Side chains at the interface of a nanobody and a DUF3006 domain

The surface covered by the nanobody was made mostly of beta strands, with neighbouring loops and a little helix, and it mixed hydrophobic side chains with charged ones. It belonged to a DUF3006 domain-containing protein from Shouchella. Every structure and binding outcome described here was computed, and none was measured.

Target sequence: MMRFKAVVDRIEEDIATITIKDSDTEYEIRKSELPEGSQEGHWLLVEISDGIVKGIEKDLQETEAAKMRIQEKRAKLNTGNKSKFKK

Starting nanobody: QVQLVESGGGLVQAGGSLRLSCTASGRSISKYAVAWFRQAPGKERDRVSAISPSGDSTWYHDSVKGRFTISRDNAKNTVYLQMNSLKPEDTAVYYCAAGQINPDGENSNALYWGQGTQVTVSS

Computed backbone of the complex, before any changes:
């Protein structure tokens, strides 16, 4: 049994598609099997054996890291805009 | 999208045999675990057997062990349930279901279901 990082790629009605980190490999799971509060862009730790998802947990560290990268990009963009206008 | 169609049901005398087929269309069945379920009138739907995507792992409900055999032919996009030594209590509508999570007998996490095929075993 192997553990992988995966991201919630999309949720369409009742089916979520998750994508394995650094891979084109996708799995389809029922939305209700996602950890509570999971959304597109959230990261998971998944256990996979014989092509089947055996367990799913939140990857809070990777999810928070992704949020911080977005906030840092937005902060740099806003800083550049303020500097351009010299208020 | 996967569509599943069961076939091979019918009327058979106790002690007889039937082979059910579950054929997939739209996508390859090879990426999914497949399970057979059955539901008799007035009863809950019960899981009968399951098979992993590779076919290397199988599971059987105790009431059918030794009599039923699940198999798959991924080249034909089909999963089979060979039912031998049939009993009147095997009478039910049989459904196939496919998914990629939690094959081990608790909560079925099936994503796709067939419409069912009737199996009737007379005494």
């Amino acid at each position: 049994m192997m553990r992988f990082k995966a991201v919630v790629d999309r949720i369409e009605e009742d089916i979520a598609t998750i994508t394995i980190k650094d891979s084109d490999t996708e799995y389809e799971i029922r939305k209700s099997e996602l950890p509570e509060g999971s959304q597109e862009g959230h990261w998971l730790l998944v256990e996979i054996s014989d092509g089947i998802v055996k367990g799913i947990e939140k990857d809070l560290q990777e999810t928070e890291a992704a949020k911080m990268r977005i906030q840092e990009k937005r902060a740099k963009l806003n800083t550049g805009n303020k500097s351009k206008f010299k208020k | 999208q996967v569509q599943l169609v069961e076939s091979g049901g019918g009327l058979v005398q106790a002690g007889g045999s039937l082979r059910l087929s579950c054929t997939a269309s739209g996508r390859s069945i090879s990426k999914y675990a497949v399970a057979w379920f059955r539901q008799a009138p007035g009863k809950e739907r019960d899981r009968v057997s399951a098979i992993s995507p590779s076919g290397d792992s199988t599971w059987y409900h105790d009431s059918v062990k030794g009599r039923f055999t699940i198999s798959r032919d991924n080249a034909k996009n089909t999963v089979y349930l060979q039912m031998n030594s049939l009993k009147p209590e095997d009478t039910a509508v049989y459904y196939c279901a496919a998914g990629q999570i939690n094959p081990d007998g608790e909560n079925s996490n099936a994503l796709y279901w067939g419409q069912g095929t009737q199996v009737t075993v007379s005494s």

Residues are numbered sequentially along each chain, without an antibody numbering scheme. In the starting model, all three of the nanobody's binding loops reached the target. From CDR1, Arg27 and Tyr32 bonded to target Glu28, as did Tyr112 from CDR3. From CDR2, Ser52 and Ser54 donated hydrogen bonds to target Asp50. The CDR3 backbone bonded to target Val53 and Arg30. Each variant was built on the running best, initially this design, and compared with it.

The first variant, A33F/P53W/Q100Y, was expected to reduce affinity. Binder Ala33 and Pro53 had rested against target Ile52, while Gln100 had lain on target Tyr27 and bonded to the backbone of Glu28 and Val53. With three aromatic rings in their place, no reliable complex was predicted. Crowding is a plausible cause, although no single ring could be blamed.

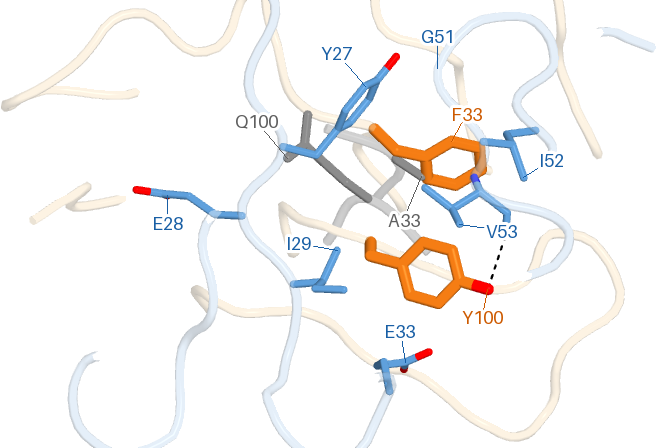
Q100Y and A33F near target Tyr27, Glu28 and Ile52, with old side chains in gray, new ones in orange and target residues in blue. Each close-up shows one of several predicted models, with close polar atoms joined by dashes; the text counts only contacts that most of the models share.

N102D/P103G/L111W also lowered the expected affinity. Binder Asn102 had made a backbone hydrogen bond with target Val53, Leu111 had packed against target Glu28, Ile29 and Arg30, and Pro103 had had no lasting contact. The variant's placement was uncertain. Tryptophan may have been too large for the leucine's site, and glycine may have loosened the loop.

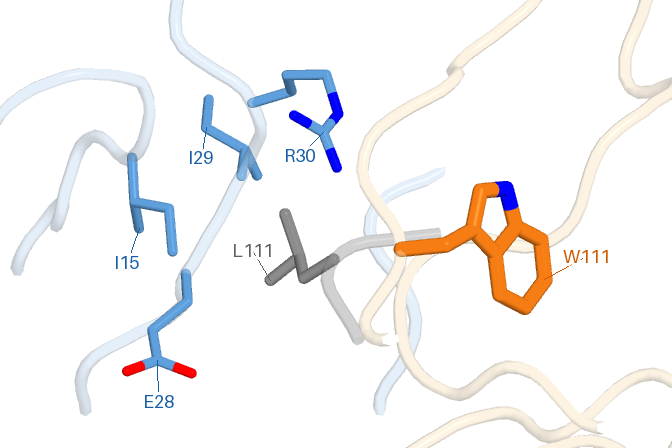
L111W, overlaid on the earlier design's pose, beside target Ile15, Glu28, Ile29 and Arg30.

With S52N/S108D, affinity was expected to fall. Binder Ser52 had bonded to target Asp50, whereas Ser108 had made no consistent contact. No dependable pose emerged. Asparagine can donate a hydrogen bond but has a different reach from serine, and the new aspartate may have been unwelcome near an acidic surface.

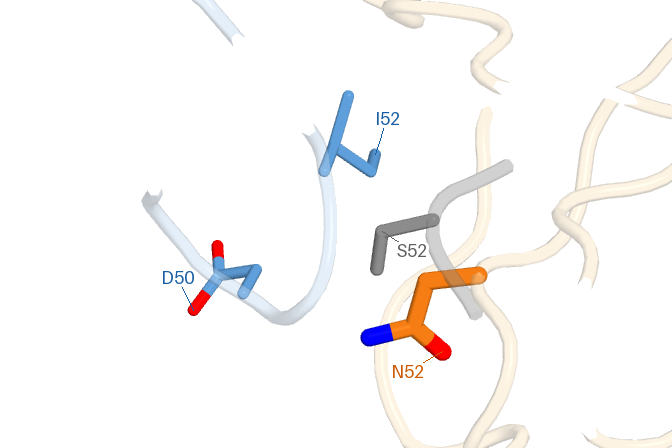
S52N beside target Asp50 and Ile52.

The pair Y32N/N109L was likewise expected to reduce affinity. Binder Tyr32 had reached target Glu28 with its hydroxyl, and Asn109 had only grazed target Arg30 and Glu33. The new complex could not be modelled with confidence, but the much shorter asparagine at 32 would probably have struggled to reach Glu28.

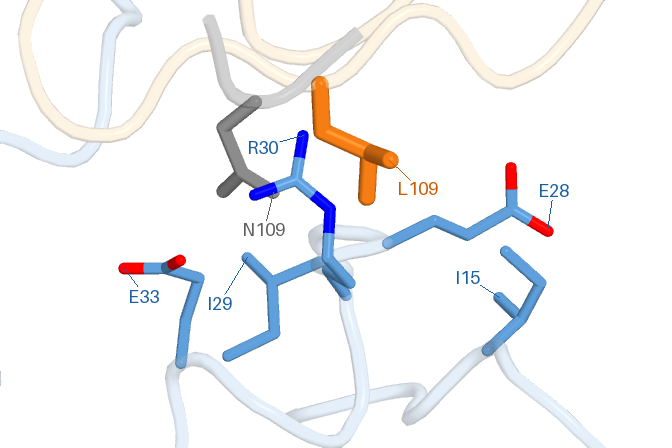
N109L near target Arg30 and Glu33.

S52D/I101N/L111P weakened predicted binding too, and left no trustworthy pose. Each replacement had a possible chemical cost. Aspartate put a negative charge where binder Ser52 had bonded to target Asp50. Asparagine made position 101 polar where isoleucine had packed on target Glu33 and Val53, and proline constrained the backbone where Leu111 had covered target residues 28 to 30.

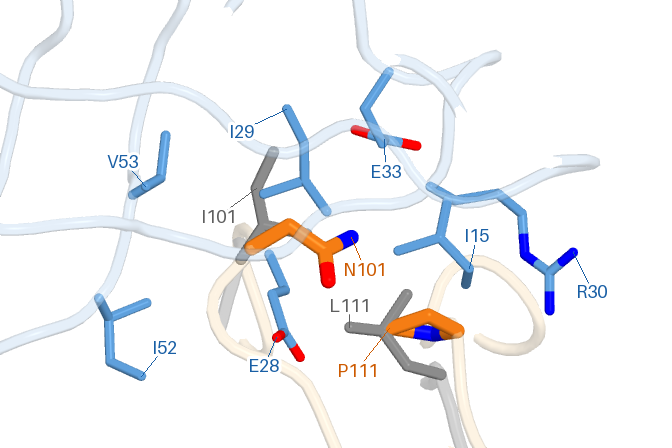
I101N and L111P among target Glu28, Ile29, Arg30, Glu33 and Val53.

S52H/I101M/S108K was expected to enhance affinity and became the running best. Binder His52 kept the hydrogen bond to target Asp50. The long, flexible Met101 retained the contacts with target Glu33 and Val53 and added Ile29 and Ile56. Lys108, at a position previously without a steady partner, formed a salt bridge with target Glu33 and a backbone hydrogen bond to Arg30. A close approach of like charges, binder Asp56 and target Asp50, also disappeared. Broader packing and better charge pairing could both have contributed.

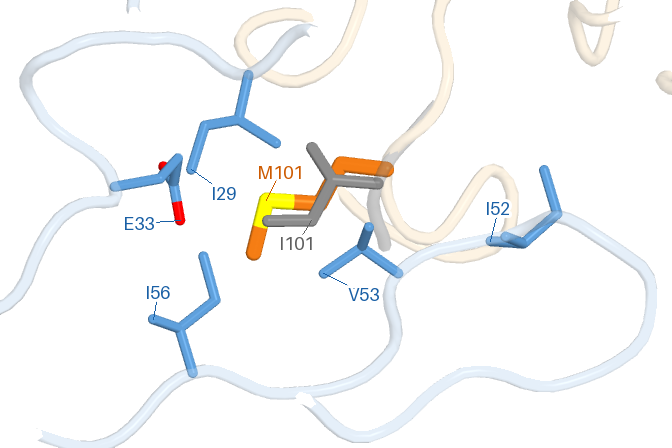
I101M among target Ile29, Glu33, Val53 and Ile56.

For N109D/Y112V, a large loss of affinity was expected. Binder Tyr112 had packed on target Ile15 and bonded to Glu28, and Asn109 had lightly touched target Glu33. The variant found no convincing pose. Valine has neither the reach nor the hydroxyl of tyrosine, and aspartate at 109 may have been repelled by Glu33.

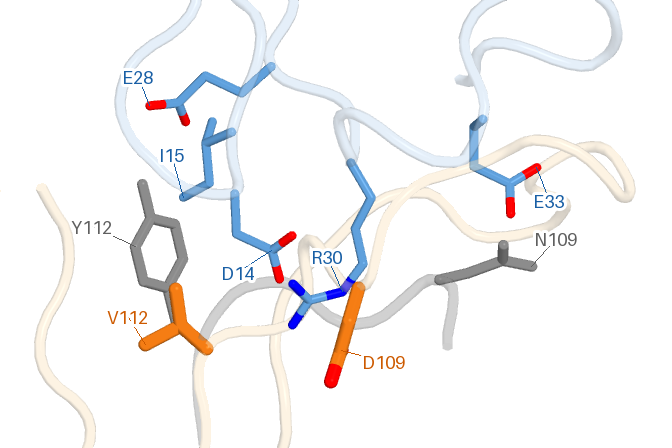
Y112V and N109D, overlaid on the earlier design's pose, near target Ile15, Glu28, Arg30 and Glu33.

A110M/L111I raised the expected affinity, and both replacements were carried forward. Binder Met110 made the same backbone hydrogen bond to target Arg30 as alanine had. Ile111 kept the packing on target Ile29 and Arg30, exchanged Glu28 for the hydrophobic Ile15, and added its own backbone bond to Arg30. That may have been a better fit. However, the bonds from binder His52 and Ser54 to target Asp50 were lost, as was that from Asn102 to target Val53, so the contacts explained the gain only in part.

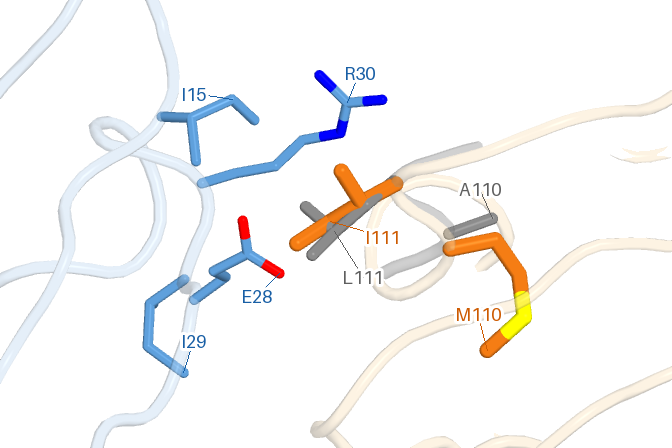
L111I and A110M beside target Ile15, Glu28, Ile29 and Arg30.

Y32N/I111H was expected to reduce affinity sharply. It removed the binder tyrosine that bonded to target Glu28 and placed a polar ring where isoleucine had packed on target Ile15, Ile29 and Arg30. No reliable complex was obtained. Y32N had now appeared in two unfavorable variants, though never alone.

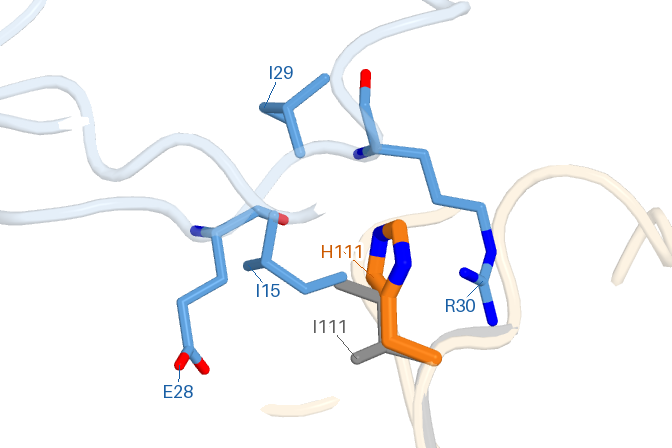
I111H, overlaid on the earlier design's pose, beside target Ile15, Ile29 and Arg30.

Expected affinity also dropped steeply with R27W/N102Y/Y112F, whose pose was uncertain. Binder Arg27 had formed a salt bridge with target Glu28, and Tyr112 had hydrogen bonded to the same residue. Tryptophan lacks the charge and phenylalanine the hydroxyl, so Glu28 probably lost two partners at once. Tyrosine also added bulk where Asn102 had only brushed target Ile52, Val53 and Lys54.

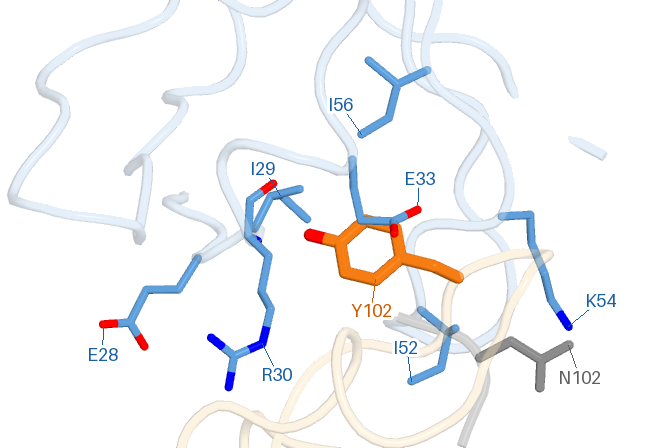
N102Y, overlaid on the earlier design's pose, near target Ile52, Lys54 and Ile56.

H52Y/K108Q was expected to leave affinity about unchanged. Binder His52 had been making only faint contact, whereas Tyr52 packed on target Asp50 and Ile52 and bonded to Lys54. Gln108 gave up the lysine's contacts with target Glu33 and Arg30. Elsewhere, binder Ala33 regained target Ile52 and Asn102 regained Val53, while Ile111 lost Ile29. Gains and losses may have cancelled, and the running best was kept.

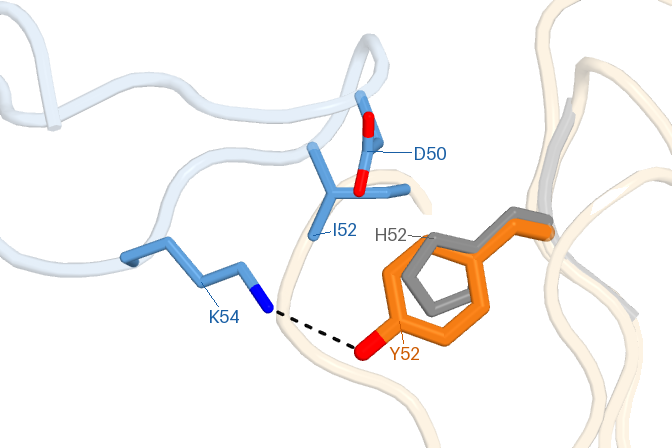
H52Y beside target Asp50, Ile52 and Lys54.

R27H/A33F/K108R brought a large expected reduction in affinity, with no dependable pose. Histidine, shorter and mostly neutral, was a poor substitute for binder Arg27 in the salt bridge with target Glu28. Phenylalanine may have crowded target Ile52, which Ala33 had just touched. Arginine at 108 preserved the charge that had paired with target Glu33 and seemed the mildest change, but its effect was not isolated.

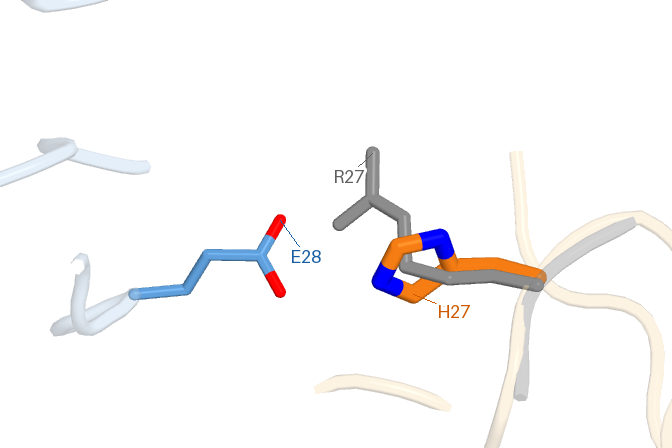
R27H, overlaid on the earlier design's pose, beside target Glu28.

K31R/N102E was expected to enhance affinity, and it took over as the running best. Both old binder residues had made only glancing contacts. Arg31 now bonded to the backbone of target Glu26, and Glu102 packed on target Ile52 while forming a salt bridge with Lys54. Glutamate suited this spot chemically, offering methylene groups to the isoleucine and a charged tip to the lysine. These additions apparently outweighed the loss of the backbone bond from binder Lys108 to target Arg30.

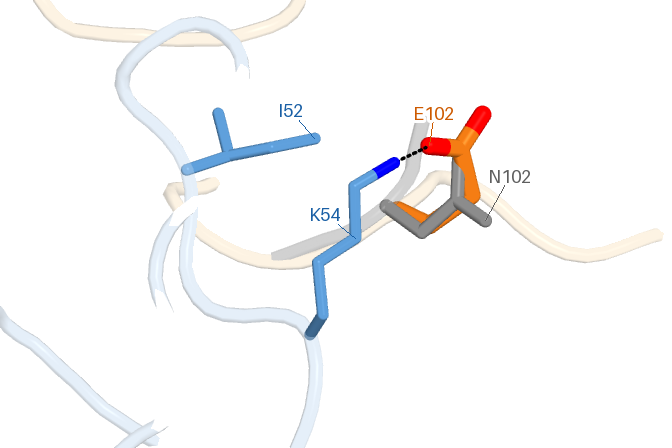
N102E beside target Ile52 and Lys54.

Affinity was expected to be much lower for R27K/Q100N/Y112N. All three binder positions had bonded to target Glu28, with Gln100 also lying on Tyr27 and pairing with the Val53 backbone. The variant could not be placed confidently. Lysine kept the charge at 27, but the two asparagines were shorter than the residues they replaced and may have fallen short of their partners.

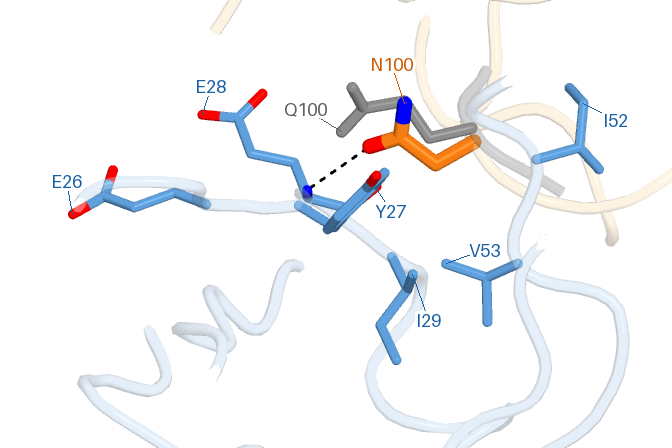
Q100N near target Tyr27, Glu28 and Val53.

R27K/Q100M/G105V was expected to enhance affinity and became the running best. Binder Lys27 maintained the salt bridge with target Glu28, which suggested that the preceding loss had come mainly from the asparagines. Met100 gave up glutamine's hydrogen bond to the Glu28 backbone, but packed on both Tyr27 and Glu28 and kept the backbone pairing with target Val53. A nonpolar side chain of similar length may have suited this site better. Val105, like the glycine before it, had no steady contact. The gain came despite binder Asp104 moving close to the like-charged target Glu33.

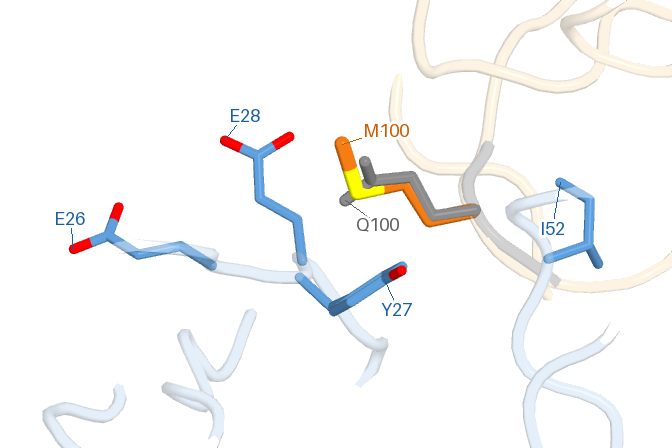
Q100M beside target Glu26, Tyr27, Glu28 and Ile52.

Y32K/M101A was expected to reduce affinity greatly, and no reliable pose was found. Alanine could hardly fill the space that binder Met101 had occupied against target Ile29, Glu33 and Val53. Lysine at 32 might in principle have paired with target Glu28, but it lacked the rigid ring that had positioned tyrosine's hydroxyl. Either change could have been responsible.

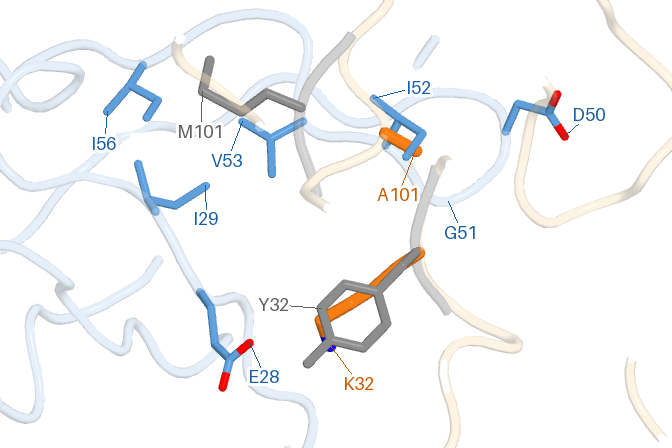
M101A and Y32K, overlaid on the earlier design's pose, near target Glu28, Ile29, Val53 and Ile56.

With P53L/E102D/I111L, the expected affinity fell a long way. Binder Asp102 made a backbone bond with target Val53 but lost glutamate's packing on Ile52 and its salt bridge with Lys54, plausibly because it was one carbon shorter. Binder His52 and Ser54, whose bonds to target Asp50 had returned in the running best, lost them again. Other changes looked harmless: Leu53 added target Gly51, Leu111 added Glu28, Tyr112 gained Ile15, and Asp104 moved away from Glu33. The extra packing apparently did not make up for the lost polar bonds.

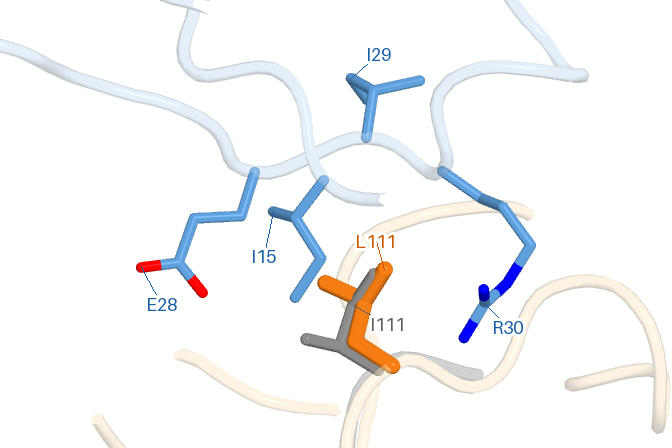
I111L beside target Ile15, Glu28, Ile29 and Arg30.

The best design overall was therefore the one reached with R27K/Q100M/G105V. Relative to the start it carried R27K/K31R/S52H/Q100M/I101M/N102E/G105V/S108K/A110M/L111I. Its interface was predicted with confidence, and its expected affinity was far higher than that of the starting nanobody.

Final nanobody: QVQLVESGGGLVQAGGSLRLSCTASGKSISRYAVAWFRQAPGKERDRVSAIHPSGDSTWYHDSVKGRFTISRDNAKNTVYLQMNSLKPEDTAVYYCAAGMMEPDVENKNMIYWGQGTQVTVSS

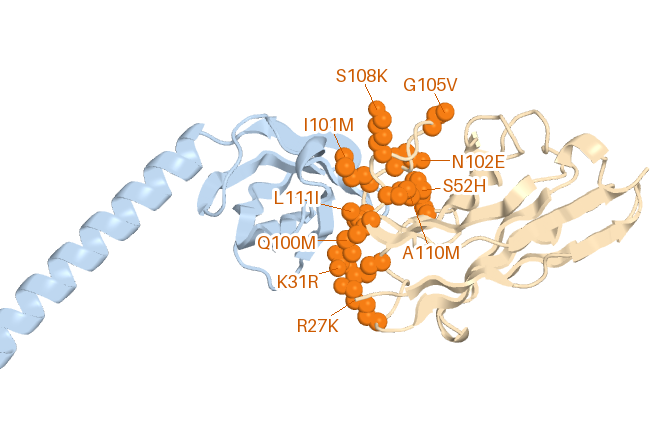
The whole final complex, with the target in pale blue, the nanobody in pale orange and side chains that differ from the start as orange spheres.

Because replacements always came in groups, the preferences of single positions remain inferences. The predictions favored surrounding target Glu28 with a positive side chain at binder position 27 and tyrosines at 32 and 112. They favored hydrogen bond donors at 52 and 54 for target Asp50, arginine at 31 for the Glu26 backbone, and glutamate at 102 for Ile52 and Lys54. Packing was best served by methionine at 100 against target Tyr27, methionine at 101 against Ile29 and Val53, and isoleucine at 111 against Ile15, Ile29 and Arg30, with backbone bonds from 100 to Val53 and from 110 to Arg30 retained.

The predictions disfavored variants that put bulky rings at binder positions 33 or 111, shortened the side chains at 100, 101 or 102, replaced either tyrosine bonded to target Glu28, or added aspartate at 52, 108 or 109, near the target's acidic residues.